# Mutations at the interface of a minibinder for a HAD family phosphatase

The target is a HAD family phosphatase from Nitrospirales; the sequence shown may be one domain of it.

Target sequence: MPKLPSLILFDIGSVIIDVDHLEIATRLAQSSKDPRYTDQAEVLSALKSVSTILINDYDTGKISSEEFYKQMVSTYHLTMDFETFREAWNSCFRENAEVSSLVNHLGERYRLFLLSNTNEMHFECLQATFPVIKNVKTAILSYKVRSRKPERAIYEHALNLGNVPAESVWYVDDRIEFVNAAAQLGIHAFQFQTTPKLIDEFQPLLNNT

Starting design, a 67-residue minibinder and the first reference: SDEEKKAMAFFAISLMFLLAMNYELTERQKEKVIERGAKLSGDFSREELEKQIDKFVKAYKEAQKQQ

Co-folded model of the target and the binder:
């Protein structure tokens, strides 16, 4: 093997925790009253200009959880209070138990940080719900850094916090464009595809005696 | 109807997430949206829900060509 890592970075979504966005959409839609979405032109306008900007602003900390809720209520004509919205927003998580076990084992032996595009409501729920997330001491979160993958700044934040050479850092993410952006900084990055393949990549580290 | 409005809201919110991930709506993603929409709209056949989703997907693809 190549040298042992001085730092391991793990994505959360679609690696450790699967996220079912259609479950969120289902719950929000059940509370939607008199939506304008019978007008096809309004749907297309919202999709093109508002919805993608709103998610990005929330995930980069430009707006608070309360402001995100208010804009979602306005956009989709929801009839739920903030706490009910939060419950629906957080209804989407399923842990990948084998990956969680791997992350726990690696965290016992190596410095390990989370590196995630996420938002305040999601991360608070993840940390409260899943021990694997709660037990990682350091999480680099897009809404706190105010920068998201694949922007250079969030990777540089991770490198600065780790205080190690980029070539000694291993990184796991399911998105190839995020992997490639990290690799451009010298990080040893690979795309998560399947749990067996991930275990094969980390097998030399698990055999560390 | 109330059920139709809920199905349309579900479709719009689902597309919001799929577009945020920068993916085209694949046939597999369409099938998942139809399946979940059918659970929301107990009064509609899958054919009725599929028709509405195809209508929005088609309109979305046309709008993307204009950009």

Every structure and every verdict on binding below is computed from a model, and none has been measured.

1. The first step is A63L, on binder helix 3, where A63 sits against the target's L44 and K48. Predicted affinity is essentially unchanged, and the reference stays as it was. L63 keeps K48 but not L44, which the binder's F56 now contacts instead. The larger side chain seems to rearrange this edge rather than add to it.

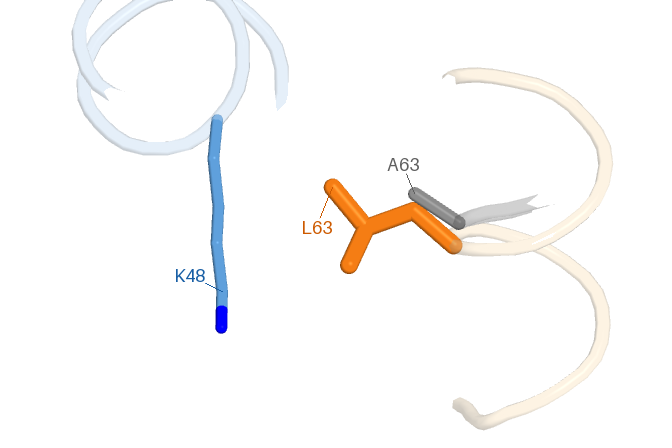
Close-up of A63L near target residue K48, with the old side chain gray, the new one orange and the target blue; the old binder is laid onto the new pose. The close-ups each come from a single predicted structure, whose polar contacts are dashed; some don't hold up in repeat predictions, and the text doesn't count them.

2. F17A is on helix 1 of the binder. F17 reaches the target's H21, I24, I55 and W89. The mutation is predicted to destabilize the complex, so F17 is kept. The model finds no reliable pose for A17, probably because alanine is too small to replace an aromatic ring among these residues.

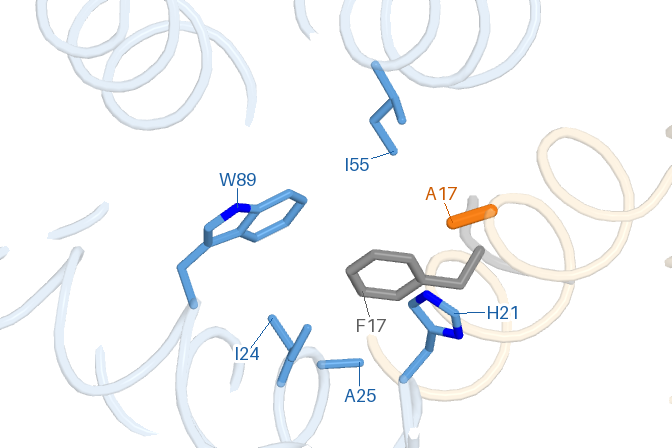
Close-up of F17A with target residues H21, I24, A25, I55 and W89.

3. L15Y swaps a helix 1 leucine that rests on the target's L47 for a bulkier, partly polar tyrosine. Computed binding goes down, and the reference is retained. With no trustworthy placement for Y15, the cause is uncertain; tyrosine's extra size may be hard to fit here.

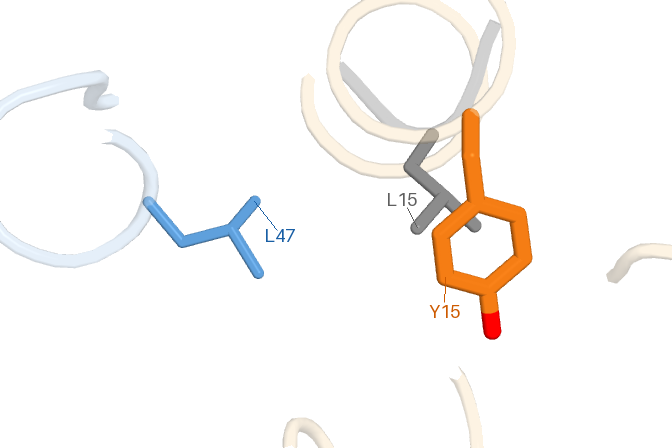
Close-up of L15Y with target residue L47.

4. I13M, also on helix 1, replaces a branched side chain that touches the target's A25, L28 and Y76 with a longer, flexible one. The predicted effect is negative, and I13 remains. The pose is unreliable again, so the contacts offer no explanation; a poorer match of shape is one possibility.

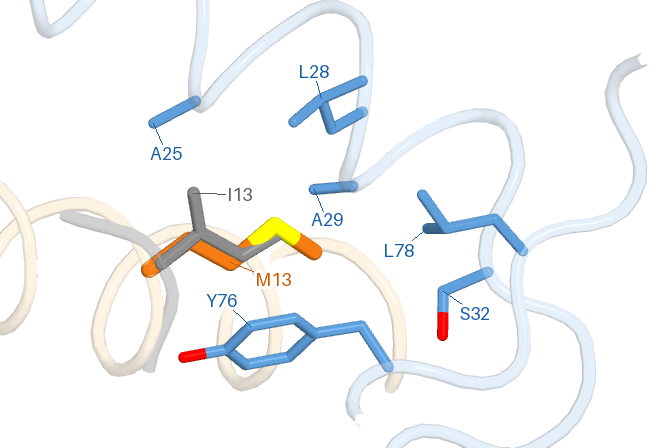
Close-up of I13M with target residues A25, L28, A29, S32, Y76 and L78.

5. K6E + Q66E changes two polar binder positions. K6, on helix 1, lies against the target's Q30, while Q66, on helix 3, has no lasting contact. Predicted affinity is higher, and the pair enters the reference. Neither glutamate holds a stable contact of its own. Nearby, K5 moves from P35 to T38, I13 gains Y37 and F17 gains M72, while F10 and I13 both lose A25. These shifts don't clearly explain the gain, nor can it be assigned to either mutation.

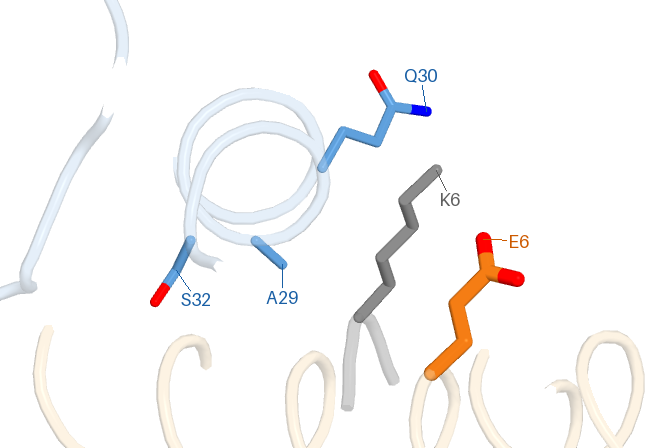
Close-up of K6E with target residues A29, Q30 and S32.

6. K5F + R36A + Q64S removes three polar side chains from the binder. K5 touches the target's T38. R36, on helix 2, contacts L22, forms a salt bridge with E23 and hydrogen-bonds to T26. Q64, on helix 3, hydrogen-bonds to the backbone of V50 and contacts S51. Computed binding goes down sharply, and all three mutations are dropped. No dependable pose emerges. Alanine cannot replace arginine's charge, which may contribute, but the three effects are not separated.

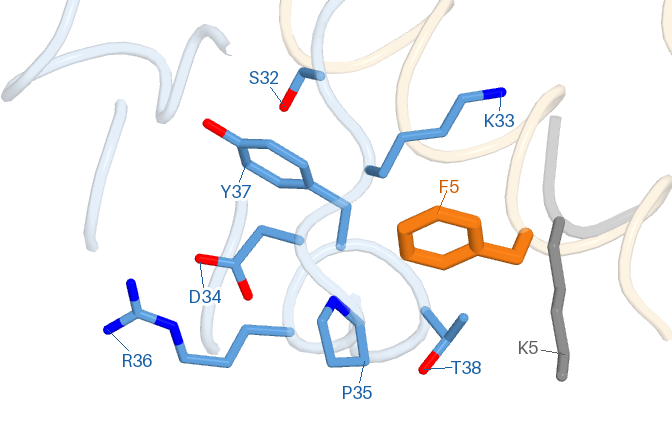
Close-up of K5F with target residues S32, K33, D34, P35, R36, Y37 and T38.

7. I13T + Y60M + A63E combines one helix 1 change with two on helix 3. I13 contacts the target's L28, A29, S32 and Y37; Y60 makes only marginal contact around L47 and V50; A63 meets K48. The combination is predicted to destabilize the complex, and the reference stands. Yet T13 keeps much of its neighborhood and adds a hydrogen bond to S32, M60 contacts L47, and E63 still meets K48. Binder R28 gains a salt bridge with D20 as K32 loses one. The contacts leave the drop unexplained.

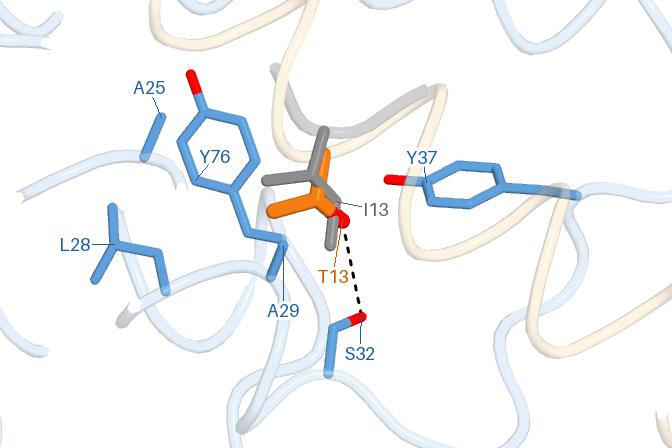
Close-up of I13T with target residues A25, L28, A29, S32, Y37 and Y76.

8. F17D + A59I returns to F17, which now touches the target's H21, I24, A25, L28, M72, Y76 and W89, and adds a change at A59, a helix 3 residue only just in reach of L44. Predicted affinity is much lower, and neither mutation is kept. The pose cannot be trusted. A charged aspartate in so greasy a setting is a plausible cause, though A59I is not tested alone.

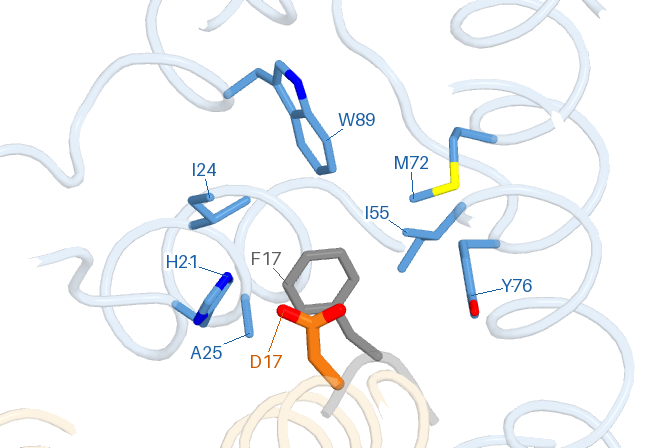
Close-up of F17D with target residues H21, I24, A25, I55, M72, Y76 and W89.

9. L18D is a single mutation on helix 1, where L18 covers the target's H21 and L22. It is predicted to destabilize the complex severely, so the leucine stays. D18 has no reliable placement; losing a greasy side chain and gaining a negative charge beside L22 probably costs binding.

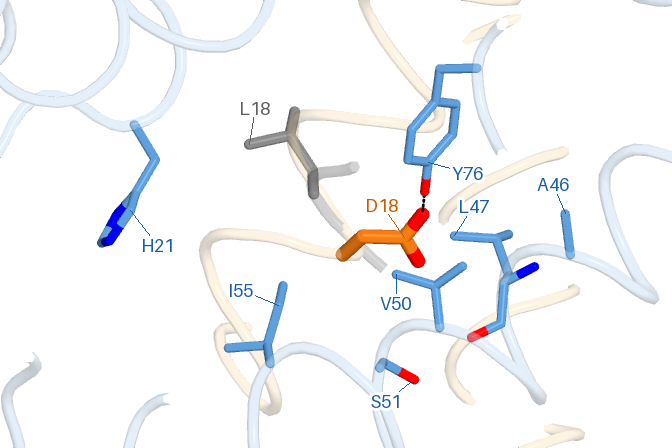
Close-up of L18D with target residues H21, A46, L47, V50, S51, I55 and Y76.

10. L18S + R36D pairs that same leucine, still on H21 and L22, with R36, which contacts the target's L22, bridges to E23 and hydrogen-bonds to T26. The predicted effect is negative, and the reference is unchanged. The binder adopts a different pose, with S18 only grazing the region around L47 and I55. D36 still contacts L22 but lies close to D20, where two negative charges should repel. The share of each mutation is unknown.

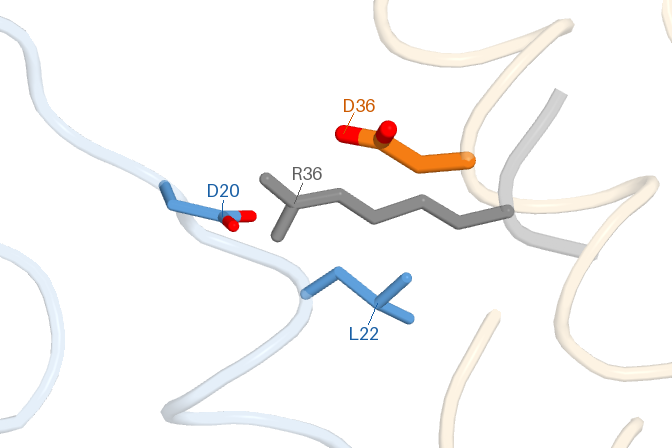
Close-up of R36D with target residues D20 and L22, the old binder laid onto the new pose.

11. M21L + N22I + R36L makes three binder positions greasy. M21, on helix 1, contacts the target's H21 and I55; N22, in the following loop, scarcely meets H21; R36 has the L22, E23 and T26 contacts described above. Computed binding goes down steeply, and the set is discarded. The new pose is not dependable. Leucine at 36 cannot form arginine's salt bridge, a likely but unisolated part of the loss.

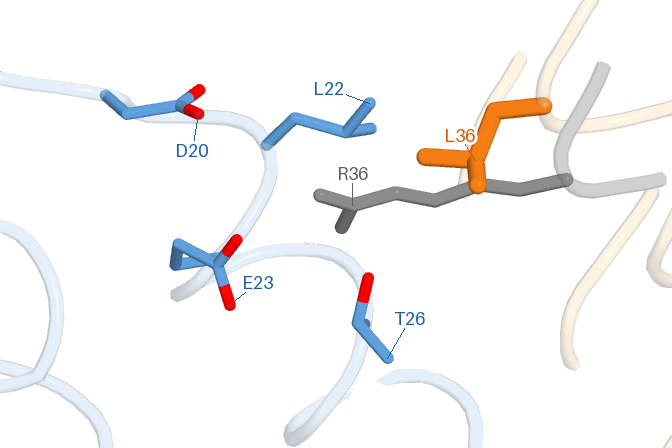
Close-up of R36L with target residues D20, L22, E23 and T26, the variant laid onto the earlier design's pose.

12. A12R places a long, positively charged side chain on helix 1, where A12 touches the target's Y37 and V43. It is predicted to stabilize the complex strongly, and R12 joins the reference. R12 now contacts Q40 and hydrogen-bonds to it, which alanine's side chain cannot do; that is the likeliest source of the gain. F10 also picks up Q30, while K5 loses T38 and A9 loses Y37.

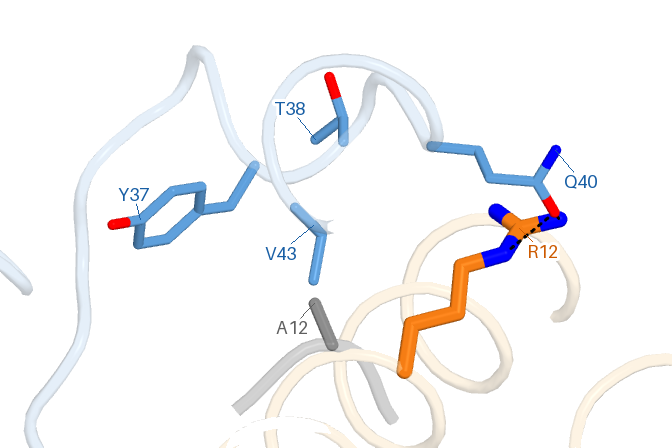
Close-up of A12R with target residues Y37, T38, Q40 and V43.

13. I13V + F17L + L18K alters three neighbors on helix 1. I13 contacts the target's A29 and Y37; F17 spans A25, L28, A29, M72, Y76 and L78; L18 covers H21 and L22. Predicted affinity is far lower, and the reference holds. In a changed pose, V13 and L17 have no lasting contact, while K18 reaches L47 and V50 and hydrogen-bonds to their backbone. Those polar contacts apparently don't make up for the lost greasy ones, but no single mutation can be blamed.

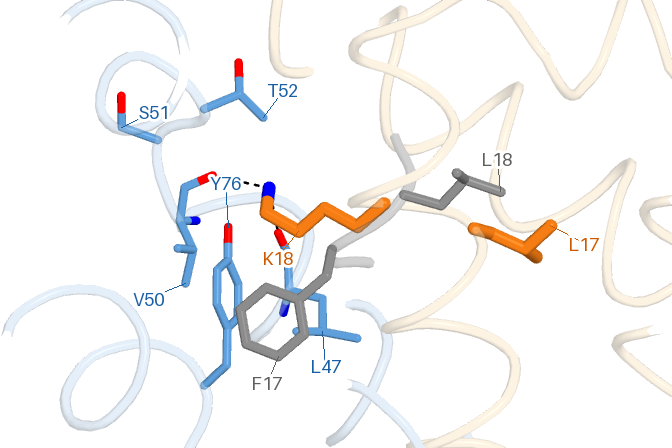
Close-up of L18K and F17L with target residues L47, V50, S51, T52 and Y76, the old binder laid onto the new pose.

14. S14L + R28E + A63I touches all three helices. S14 makes only slight contact with the target's A25, T26 and A29, R28 has no steady partner, and A63 meets K48. The predicted effect is positive, and all three mutations are carried forward. L14 now contacts L22 and T26, and I63 reaches L47 as well as K48, so added greasy surface may help. E28 has no lasting contact. Elsewhere, E66 forms a salt bridge with K48 and Q67 hydrogen-bonds to N56. The gain belongs to the set.

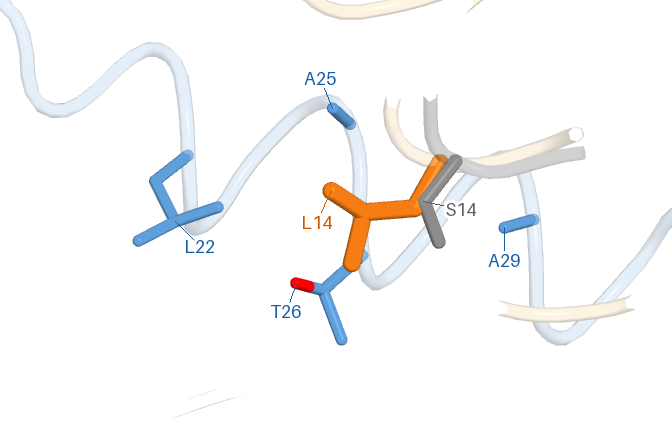
Close-up of S14L with target residues L22, A25, T26 and A29.

15. F10K + R12K + L14T makes three helix 1 changes. F10 contacts the target's A29 and Q30; R12 touches Q40 and V43 and hydrogen-bonds to Q40; L14 meets L22 and T26. Computed binding goes down, and the reference is kept. K10 hydrogen-bonds to the backbone of A29 and S32, but K12 merely brushes Y37 and T38, and T14 meets only A25. Losing R12's bond to Q40 may matter, though the mutations are not separated.

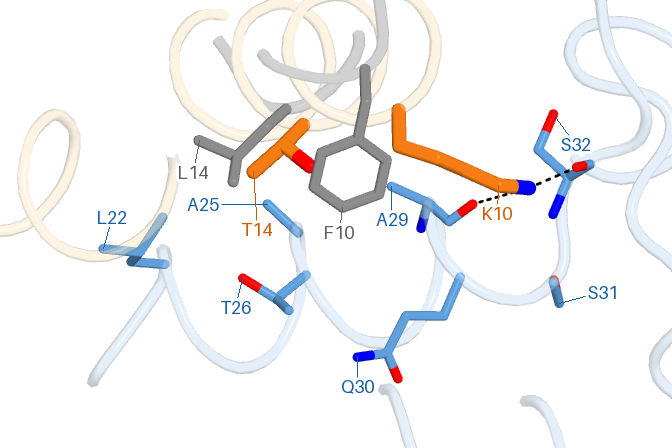
Close-up of L14T and F10K with target residues L22, A25, T26, A29, Q30, S31 and S32.

16. I13T + N22W + Q67Y changes I13, which contacts the target's A29 and Y37; N22, which touches I55; and Q67, in the C-terminal loop, which hydrogen-bonds to N56. The combination is predicted to destabilize the complex greatly, and none of it is adopted. No pose is reliable enough to read. Two bulky aromatics may fit poorly at these loops, but that remains a guess.

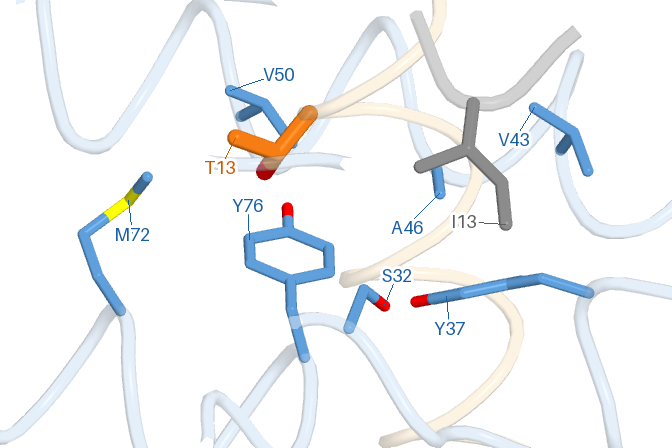
Close-up of I13T with target residues S32, Y37, V43, A46, V50, M72 and Y76, the variant laid onto the earlier design's pose.

The best design is therefore the reference from step 14, carrying K6E, Q66E, A12R, S14L, R28E and A63I. Its predicted affinity is far higher than that of the starting design.

Final design: SDEEKEAMAFFRILLMFLLAMNYELTEEQKEKVIERGAKLSGDFSREELEKQIDKFVKAYKEIQKEQ

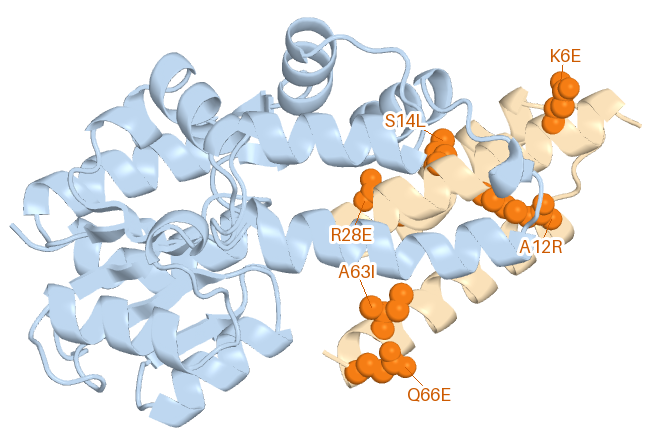
The whole final complex, target pale blue and binder pale orange, with side chains that differ from the start as orange spheres.

What this target wants, as far as the predictions go, is a greasy face on helix 1 with selected polar contacts around it. F17 is central: it meets A25, L28, M72 and Y76, and alanine alone there is unfavorable, while aspartate and leucine appear only in losing combinations. L18 should stay greasy to cover H21 and L22; aspartate alone is strongly disfavored, and serine and lysine fail in company. I13 and L15 also favor their original side chains, since methionine and tyrosine respectively lower predicted affinity. At I13, threonine and valine occur only in losing sets.

Position 12 has the clearest polar preference: arginine, beside Q40. Lysine is no proven substitute, having been tried only in a losing set. R36 is best left alone near D20, E23 and T26, because every set that replaces it loses, though it is never tested by itself. Leucine at 14 and isoleucine at 63 belong to a favorable set, but leucine at 63 alone changes nothing. Glutamates at 6 and 66 are favored as a pair, and E66 later meets K48. The main things to avoid are charge or lost bulk in the greasy center, and negative charge at position 36 facing D20.